The target was a DUF1349 domain-containing protein from Actinomycetota.

Target sequence: MITGDWLNPPPSVRDDGSALLVTAAAGSDFWRTTSYGYDRDSGHALLSPFGPEAAVEVSFLADYDHQFDQAGLLVRLDETTWIKAGAEYCDGALQLGAVVTRGVSDWSSFPVPWTGREVTIRASRSGDAVTIRARAGDDPWQMIRLAPFPPAVEAAAGPYCCAPEREGLTVRFTRAAPAPPDEALHP

Starting minibinder sequence: MTEEQREKLKQAIRELKQAAAETKSPALKSAFYRFLRGAKAHLAGDGTLPFETFYGNVQRVLAER

Co-folded model of the target and the binder:
């Protein structure tokens, strides 16, 4: 159903016919430097080719209950150039956010009332940028990040998850698929 | 790094551990653990910020306890 090449294969992957169930390793994360002074490239991502002028959508459910439990979509060129975007349990609330890394990490997040809901993250490449949009269920899309990304390069993207501060976080990925790129930045 | 800087990091590690254990704020506890990870990385030679910048960041987060 959902396929690709694992970056940092997780300790458990199971396909139950309706979802890919992925359990994140304790301590797994994607981060470079900013404020905290360390790098981590140990998060889990199931990557497929993601070329220019394309989009990808990832849908998932999880029971977030520890700081920095996270799931979403990773767009990756290499160890120092990537974007992770998704849902993250942070400071007592489920948040949407993105980390844009170009050598070092740049993080934005905000809380959403989406506990228990299926979240979809969409990344669309156009020119020198990736636009990240998110929604719960079939709600309207909202843009959560516009980020620079090297133009015209072949990159990879797909579902990701991390559990920096616990073990046993299991994410149910229900969809990971290519999509047509956004027709407009401001529809 | 100098021996003085190493001793400051060892002291910071102890303070961060204690602050994490004592705080009732889940957000602060998690922040202390992240800075603890960074302090251990710097002590091991794997830190990714200049010492004075990182140490300043640690002092700021400890002031929130």
């Amino acid at each position: 159903m959902i396929t690709g090449d694992w970056l940092n294969p997780p300790p458990s992957v199971r396909d139950d016919g309706s979802a890919l169930l992925v359990t994140a390793a304790a301590g797994s994360d994607f981060w470079r430097t900013t404020s905290y002074g360390y790098d981590r490239d140990s998060g889990h991502a199931l990557l497929s080719p993601f070329g220019p002028e394309a989009a990808v959508e990832v849908s998932f459910l999880a029971d977030y209950d520890h700081q920095f439990d996270q799931a979403g979509l990773l767009v990756r060129l290499d160890e120092t150039t990537w974007i992770k975007a998704g849902a993250e349990y942070c400071d007592g609330a489920l948040q949407l956010g993105a980390v844009v890394t170009r050598g070092v990490s740049d993080w934005s997040s905000f809380p959403v009332p989406w506990t228990g809901r299926e979240v979809t993250i969409r990344a669309s490449r156009s020119g020198d940028a990736v636009t990240i949009r998110a929604r719960a269920g079939d709600d309207p899309w909202q843009m959560i990040r516009l980020a620079p990304f090297p133009p015209a390069v072949e990159a990879a993207a797909g579902p990701y998850c991390c559990a920096p501060e616990r073990e046993g976080l299991t994410v149910r990925f229900t969809r990971a698929a290519p999509a047509p790129p956004d027709e407009a930045l401001h529809p | 790094m100098t021996e003085e800087q190493r001793e400051k990091l060892k002291q910071a590690i102890r303070e961060l551990k204690q602050a994490a254990a004592e705080t009732k704020s889940p957000a602060l506890k998690s922040a202390f653990y992240r800075f603890l990870r960074g302090a251990k990385a710097h002590l091991a030679g794997d830190g990714t910020l200049p010492f004075e910048t990182f140490y300043g960041n640690v002092q700021r987060v400890l002031a929130e306890r």

Nothing was measured in the laboratory: every structure and every effect described here was a computed prediction.

## Mutant 1: F35→W, N57→F

This mutant's predicted grip on the target was far looser than the starting design's. Binder F35 had rested against target S35 and Y36, while binder N57 hydrogen-bonded to the S35 backbone. The mutant could not be placed reliably. Tryptophan may have crowded this target loop, and phenylalanine's side chain could not supply the hydrogen bond.

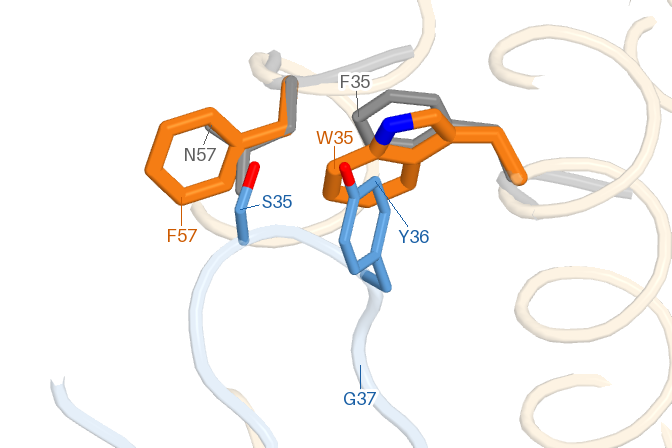
F35→W and N57→F laid onto the earlier pose, with old side chains gray, new ones orange, and target S35, Y36 and G37 blue. These views use one predicted model apiece and draw its polar contacts as dashes; a bond that most other predictions lack is treated as absent in the text.

## Mutant 2: A27→R, T48→D

With these changes, the target was predicted to be held much more weakly. Binder A27 had touched target D91, and binder T48 had hydrogen-bonded to target T33 and the backbone of G37 and Y38. No dependable complex emerged; a charged carboxylate plausibly suited that close network poorly.

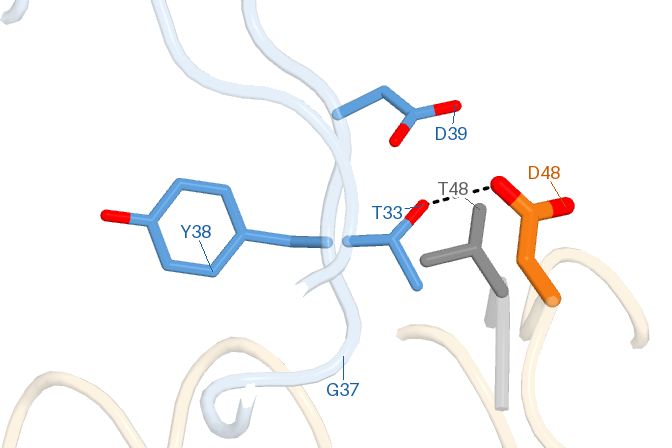
T48→D beside target T33, G37, Y38 and D39.

## Mutant 3: F35→H, G47→H

Modeling suggested that the binder lost affinity. Histidines replaced the ring lying against target S35 and Y36 and a loop glycine that only grazed target G37. The mutant's placement was uncertain, leaving poorer packing and a strained binder loop both possible.

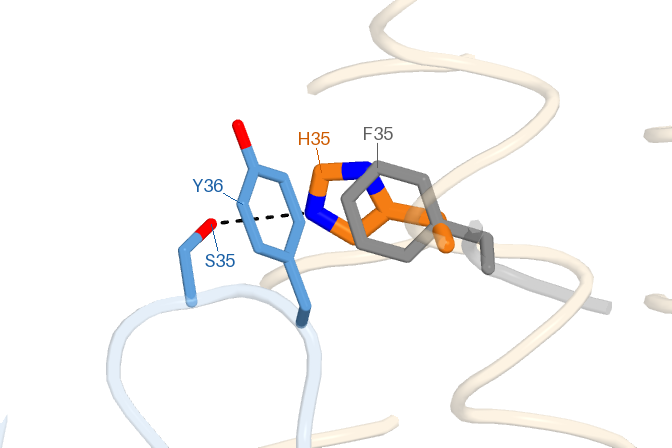
F35→H beside target S35 and Y36.

## Mutant 4: F35→V, R37→L

Carrying this pair, the binder was expected to attach less firmly. Valine still met target Y36 but no longer reached S35, and leucine kept target Y38 but lost R40. Removing the positive charge beside R40 apparently did not compensate for the reduced packing.

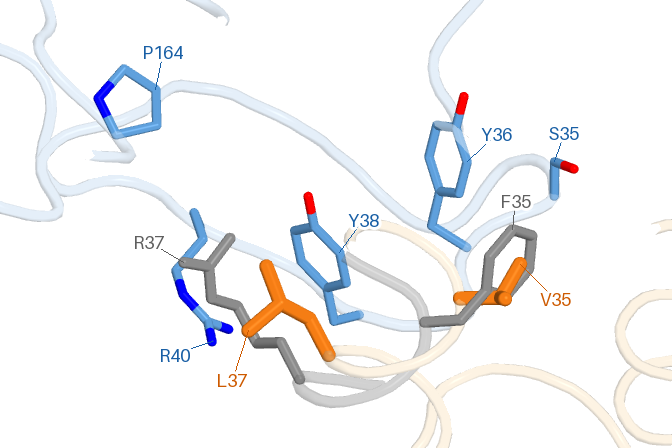
F35→V and R37→L among target S35, Y36, Y38 and R40.

## Mutant 5: F35→Y, F54→S

The modeled grip was about as tight as before, and the starting sequence remained the working design. Tyrosine preserved the ring's packing and added a hydrogen bond to target S35. Serine gave up target Y36, however, and binder H42 lost target G37. A gain and a loss may have canceled.

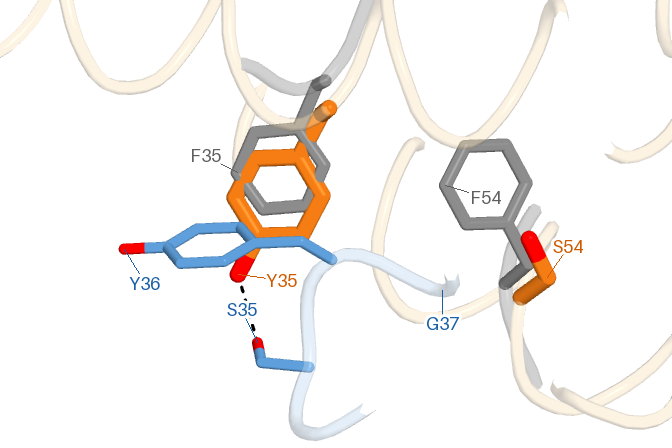
F35→Y and F54→S near target S35, Y36 and G37.

## Mutant 6: H42→L, T48→N

After these changes, the computed hold on the target was weaker. Binder H42 had leaned on target G37, part of the loop to which binder T48 hydrogen-bonded. No trustworthy arrangement was found, though asparagine's larger amide may have fitted the threonine site badly.

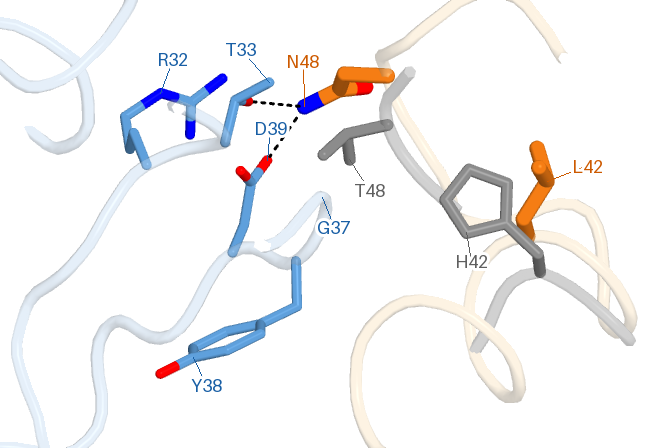
H42→L and T48→N near target T33, G37, Y38 and D39.

## Mutant 7: F35→Y, A41→D

Modeling indicated a gain in affinity, and this mutant became the working design. Tyrosine again hydrogen-bonded to target S35, this time with binder F54 retained and now also touching target G37. Where alanine had only brushed target Y38, aspartate formed a salt bridge with target R40. Either new polar contact could have contributed.

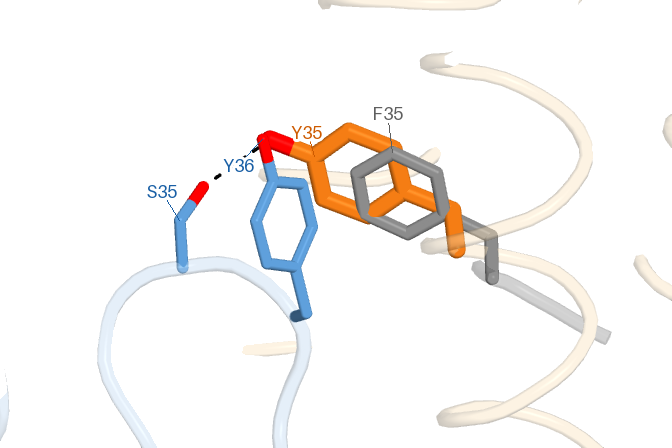
F35→Y beside target S35 and Y36.

## Mutant 8: A31→D, Y33→K

Bearing both changes, the binder was predicted to attach more firmly, and both were kept. Alanine had made no lasting contact, whereas aspartate hydrogen-bonded to target Y36, whose hydroxyl is a natural partner for a carboxylate. Lysine, like the tyrosine before it, merely skimmed target E165, although its charge may have helped.

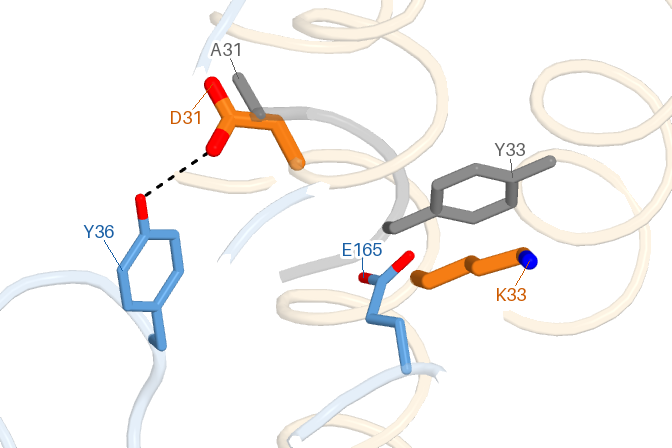
A31→D and Y33→K with target Y36 and E165.

## Mutant 9: S30→K, D31→V

The predicted grip was far looser than the working design's. Binder S30 had lain against target Q67 and F68; lysine kept F68 and formed a salt bridge with target E88. Valine lost the hydrogen bond to target Y36. That loss, or the cost of accommodating lysine, seemingly outweighed the new ion pair.

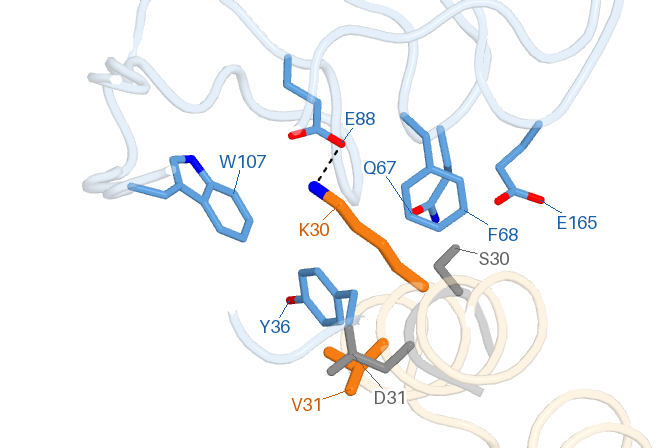
S30→K and D31→V among target Y36, Q67, F68 and E88.

## Mutant 10: T53→E, G56→A

With this pair, the target was expected to be held more tightly, and both changes entered the working design. Neither position made steady contact before or after, so contacts did not explain the gain. Both lay in the binder's third helix, which glutamate and alanine, being better helix formers, may have stabilized.

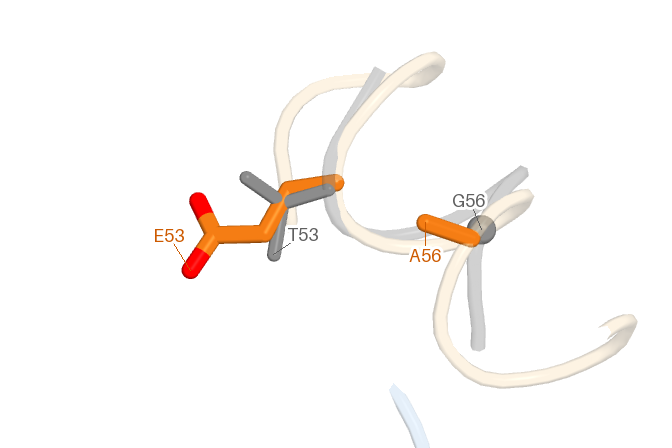
T53→E and G56→A, with no target residue near enough to draw.

## Mutant 11: K33→F, R37→G

The calculations suggested a loss of affinity. By now binder K33 lay against target Q67 and F68, and binder R37 formed salt bridges with target D29 and E165. These contacts vanished, as did binder D31's hydrogen bond, while binder R34 shifted from target E88 and W107 to D29. Glycine may also have loosened the binder's second helix.

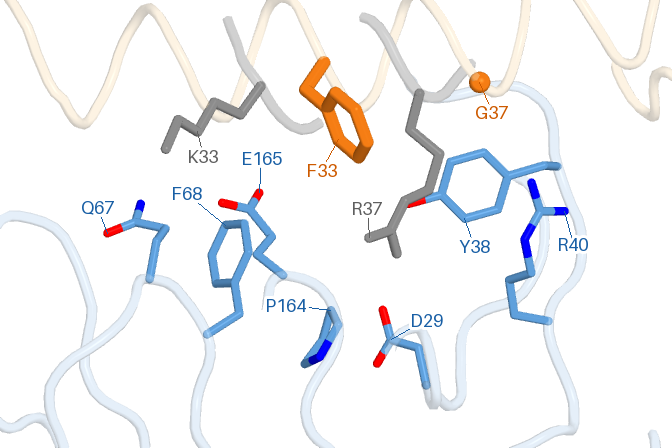
K33→F and R37→G among target D29, Y38, R40, Q67, F68 and E165.

## Mutant 12: D31→E, F54→G

So changed, the binder was modeled as attaching far less firmly. Glutamate still hydrogen-bonded to target Y36, but glycine abandoned the packing on target Y36 and G37. Binder R34 again left target E88 and W107. The missing ring, a more flexible helix or the longer acid could each have disturbed the fit.

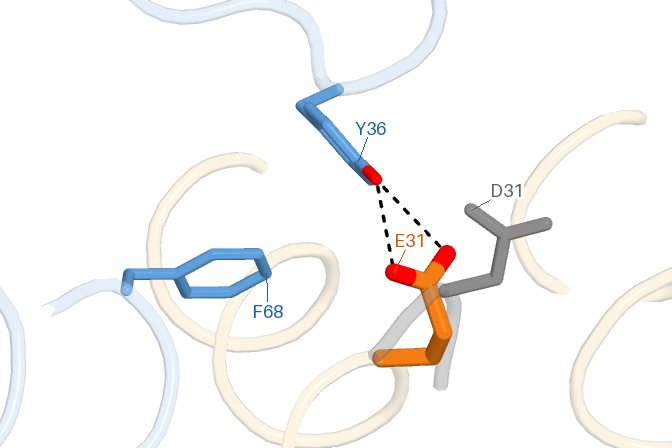
D31→E beside target Y36 and F68.

## Mutant 13: R34→Q, Y35→L

This mutant's computed grip was much looser. Binder R34 had lain along target Y36, F68 and W107 and paired with E88; glutamine kept the first two and hydrogen-bonded to target Y38. Leucine lost target S35, and binder R37 lost both salt bridges. Arginine's reach and tyrosine's hydroxyl-bearing ring may both have mattered.

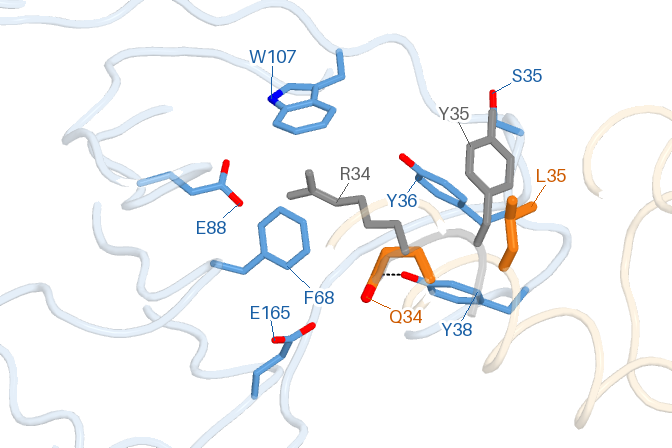
R34→Q and Y35→L among target S35, Y36, Y38, F68, E88 and W107.

## Mutant 14: P26→A, L49→I

With these replacements, the predicted hold was far weaker. Binder P26 had touched target D91, and binder L49 had nestled against target T33, S35 and G37. Without a credible complex, the cause remained unclear: isoleucine's branching may have spoiled the loop's fit, or losing proline may have altered the second helix's start.

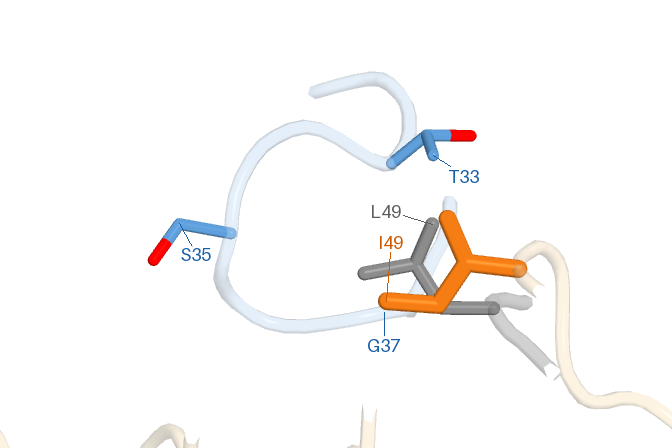
L49→I beside target T33, S35 and G37.

## Mutant 15: S30→A, T48→S

Modeling suggested that the binder gained affinity, and both changes were carried forward. Alanine kept the contact with target F68, offering that ring a less polar neighbor. Binder S48 preserved threonine's hydrogen bonds to target T33, G37 and Y38 and added one to D39. Unlike aspartate and asparagine, it retained the hydroxyl this site appeared to favor.

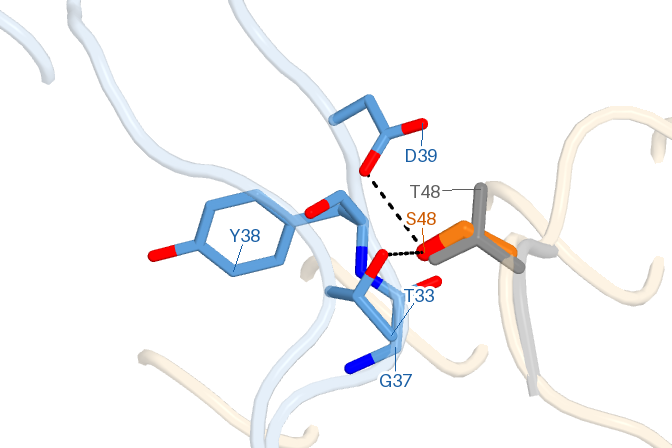
T48→S beside target T33, G37, Y38 and D39.

## Mutant 16: S25→R, R37→A

Carrying these changes, the binder was expected to attach about as firmly, and the working design stood. Binder position 25 made no persistent contact either way. Alanine still touched target Y38 but gave up the salt bridges to target D29 and E165. Relief of repulsion from target R40, or the added arginine's charge, may have compensated.

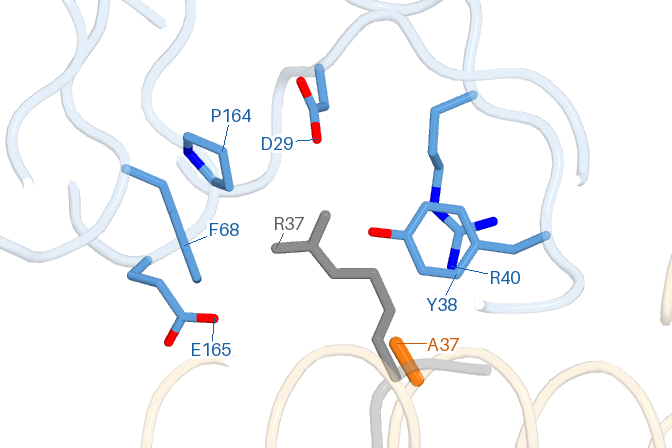
R37→A among target D29, Y38, R40 and E165.

## Mutant 17: R34→M, Y35→H

The modeled grip was far looser. Methionine lay against target Y36, Y38 and F68 but missed W107, while histidine hydrogen-bonded to target S35 without packing against it. Binder A30, S48 and L49 each lost a packing contact too. A nonpolar chain and a smaller ring apparently could not reproduce the original pair's fit.

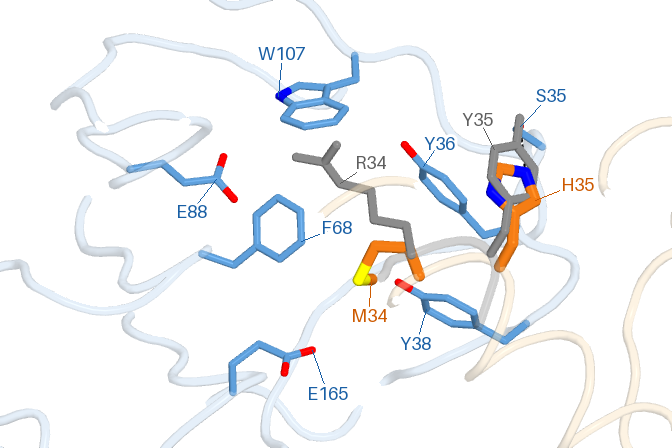
R34→M and Y35→H among target S35, Y36, Y38, F68 and W107.

## Mutant 18: D31→S, R37→H

With this pair, the target was predicted to be held more weakly. Serine lost the hydrogen bond to target Y36, and histidine replaced arginine's salt bridges with a hydrogen bond to target E165. Binder R34 also slipped off target W107. Since alanine had been tolerated at binder position 37, losing D31 was the likelier cause, though it was not tested alone.

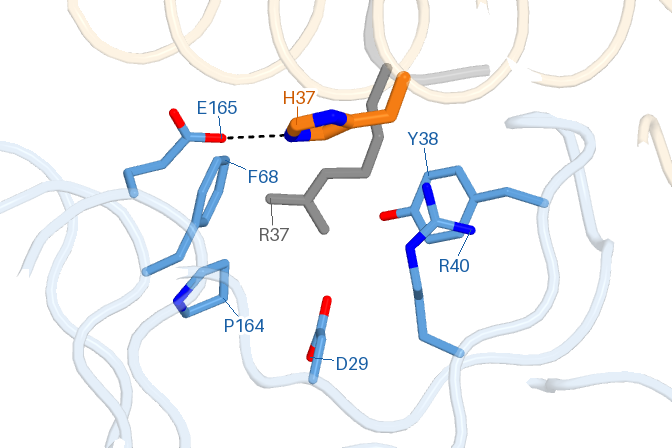
R37→H among target D29, Y38, R40 and E165.

## The final design

The best design was mutant 15, which combined S30→A, A31→D, Y33→K, F35→Y, A41→D, T48→S, T53→E and G56→A. It was predicted to bind far better than the starting design, with a confidently modeled interface.

Final sequence: MTEEQREKLKQAIRELKQAAAETKSPALKADFKRYLRGAKDHLAGDGSLPFEEFYANVQRVLAER

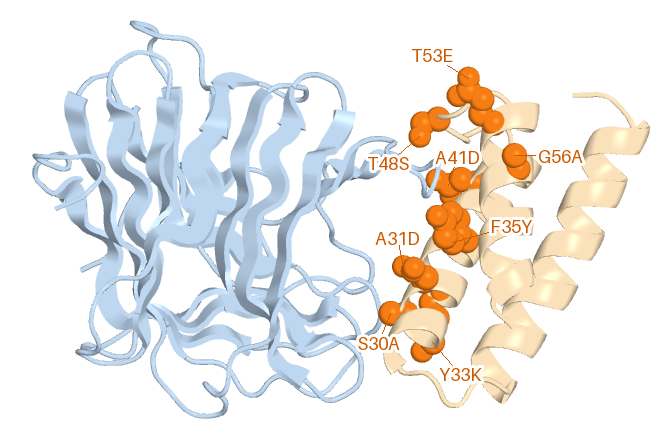
The final complex, with the target pale blue, the binder pale orange, and side chains differing from the start as orange spheres.

Because changes always came in pairs, individual preferences remained inferences. The predictions favored a binder that enclosed the target's loop from T33 to Y38. On the binder, this meant tyrosine at 35 for target S35, aspartate at 31 for target Y36, and a small hydroxyl side chain at 48, supported by H42, L49, F54 and N57.

Beside that loop, they favored arginine at binder position 34, reaching across target Y36, F68 and W107, alanine at 30 and lysine at 33 against target F68, and an acid at 41 facing target R40. Helix-forming residues suited binder positions 53 and 56, while the salt bridges of binder R37 appeared dispensable.

The predictions disfavored mutants that replaced binder R34 or D31, removed the hydroxyl at 48, put anything tried other than phenylalanine or tyrosine at 35, or introduced glycine into a helix. Even the seemingly mild pairing of P26→A with L49→I was one to avoid.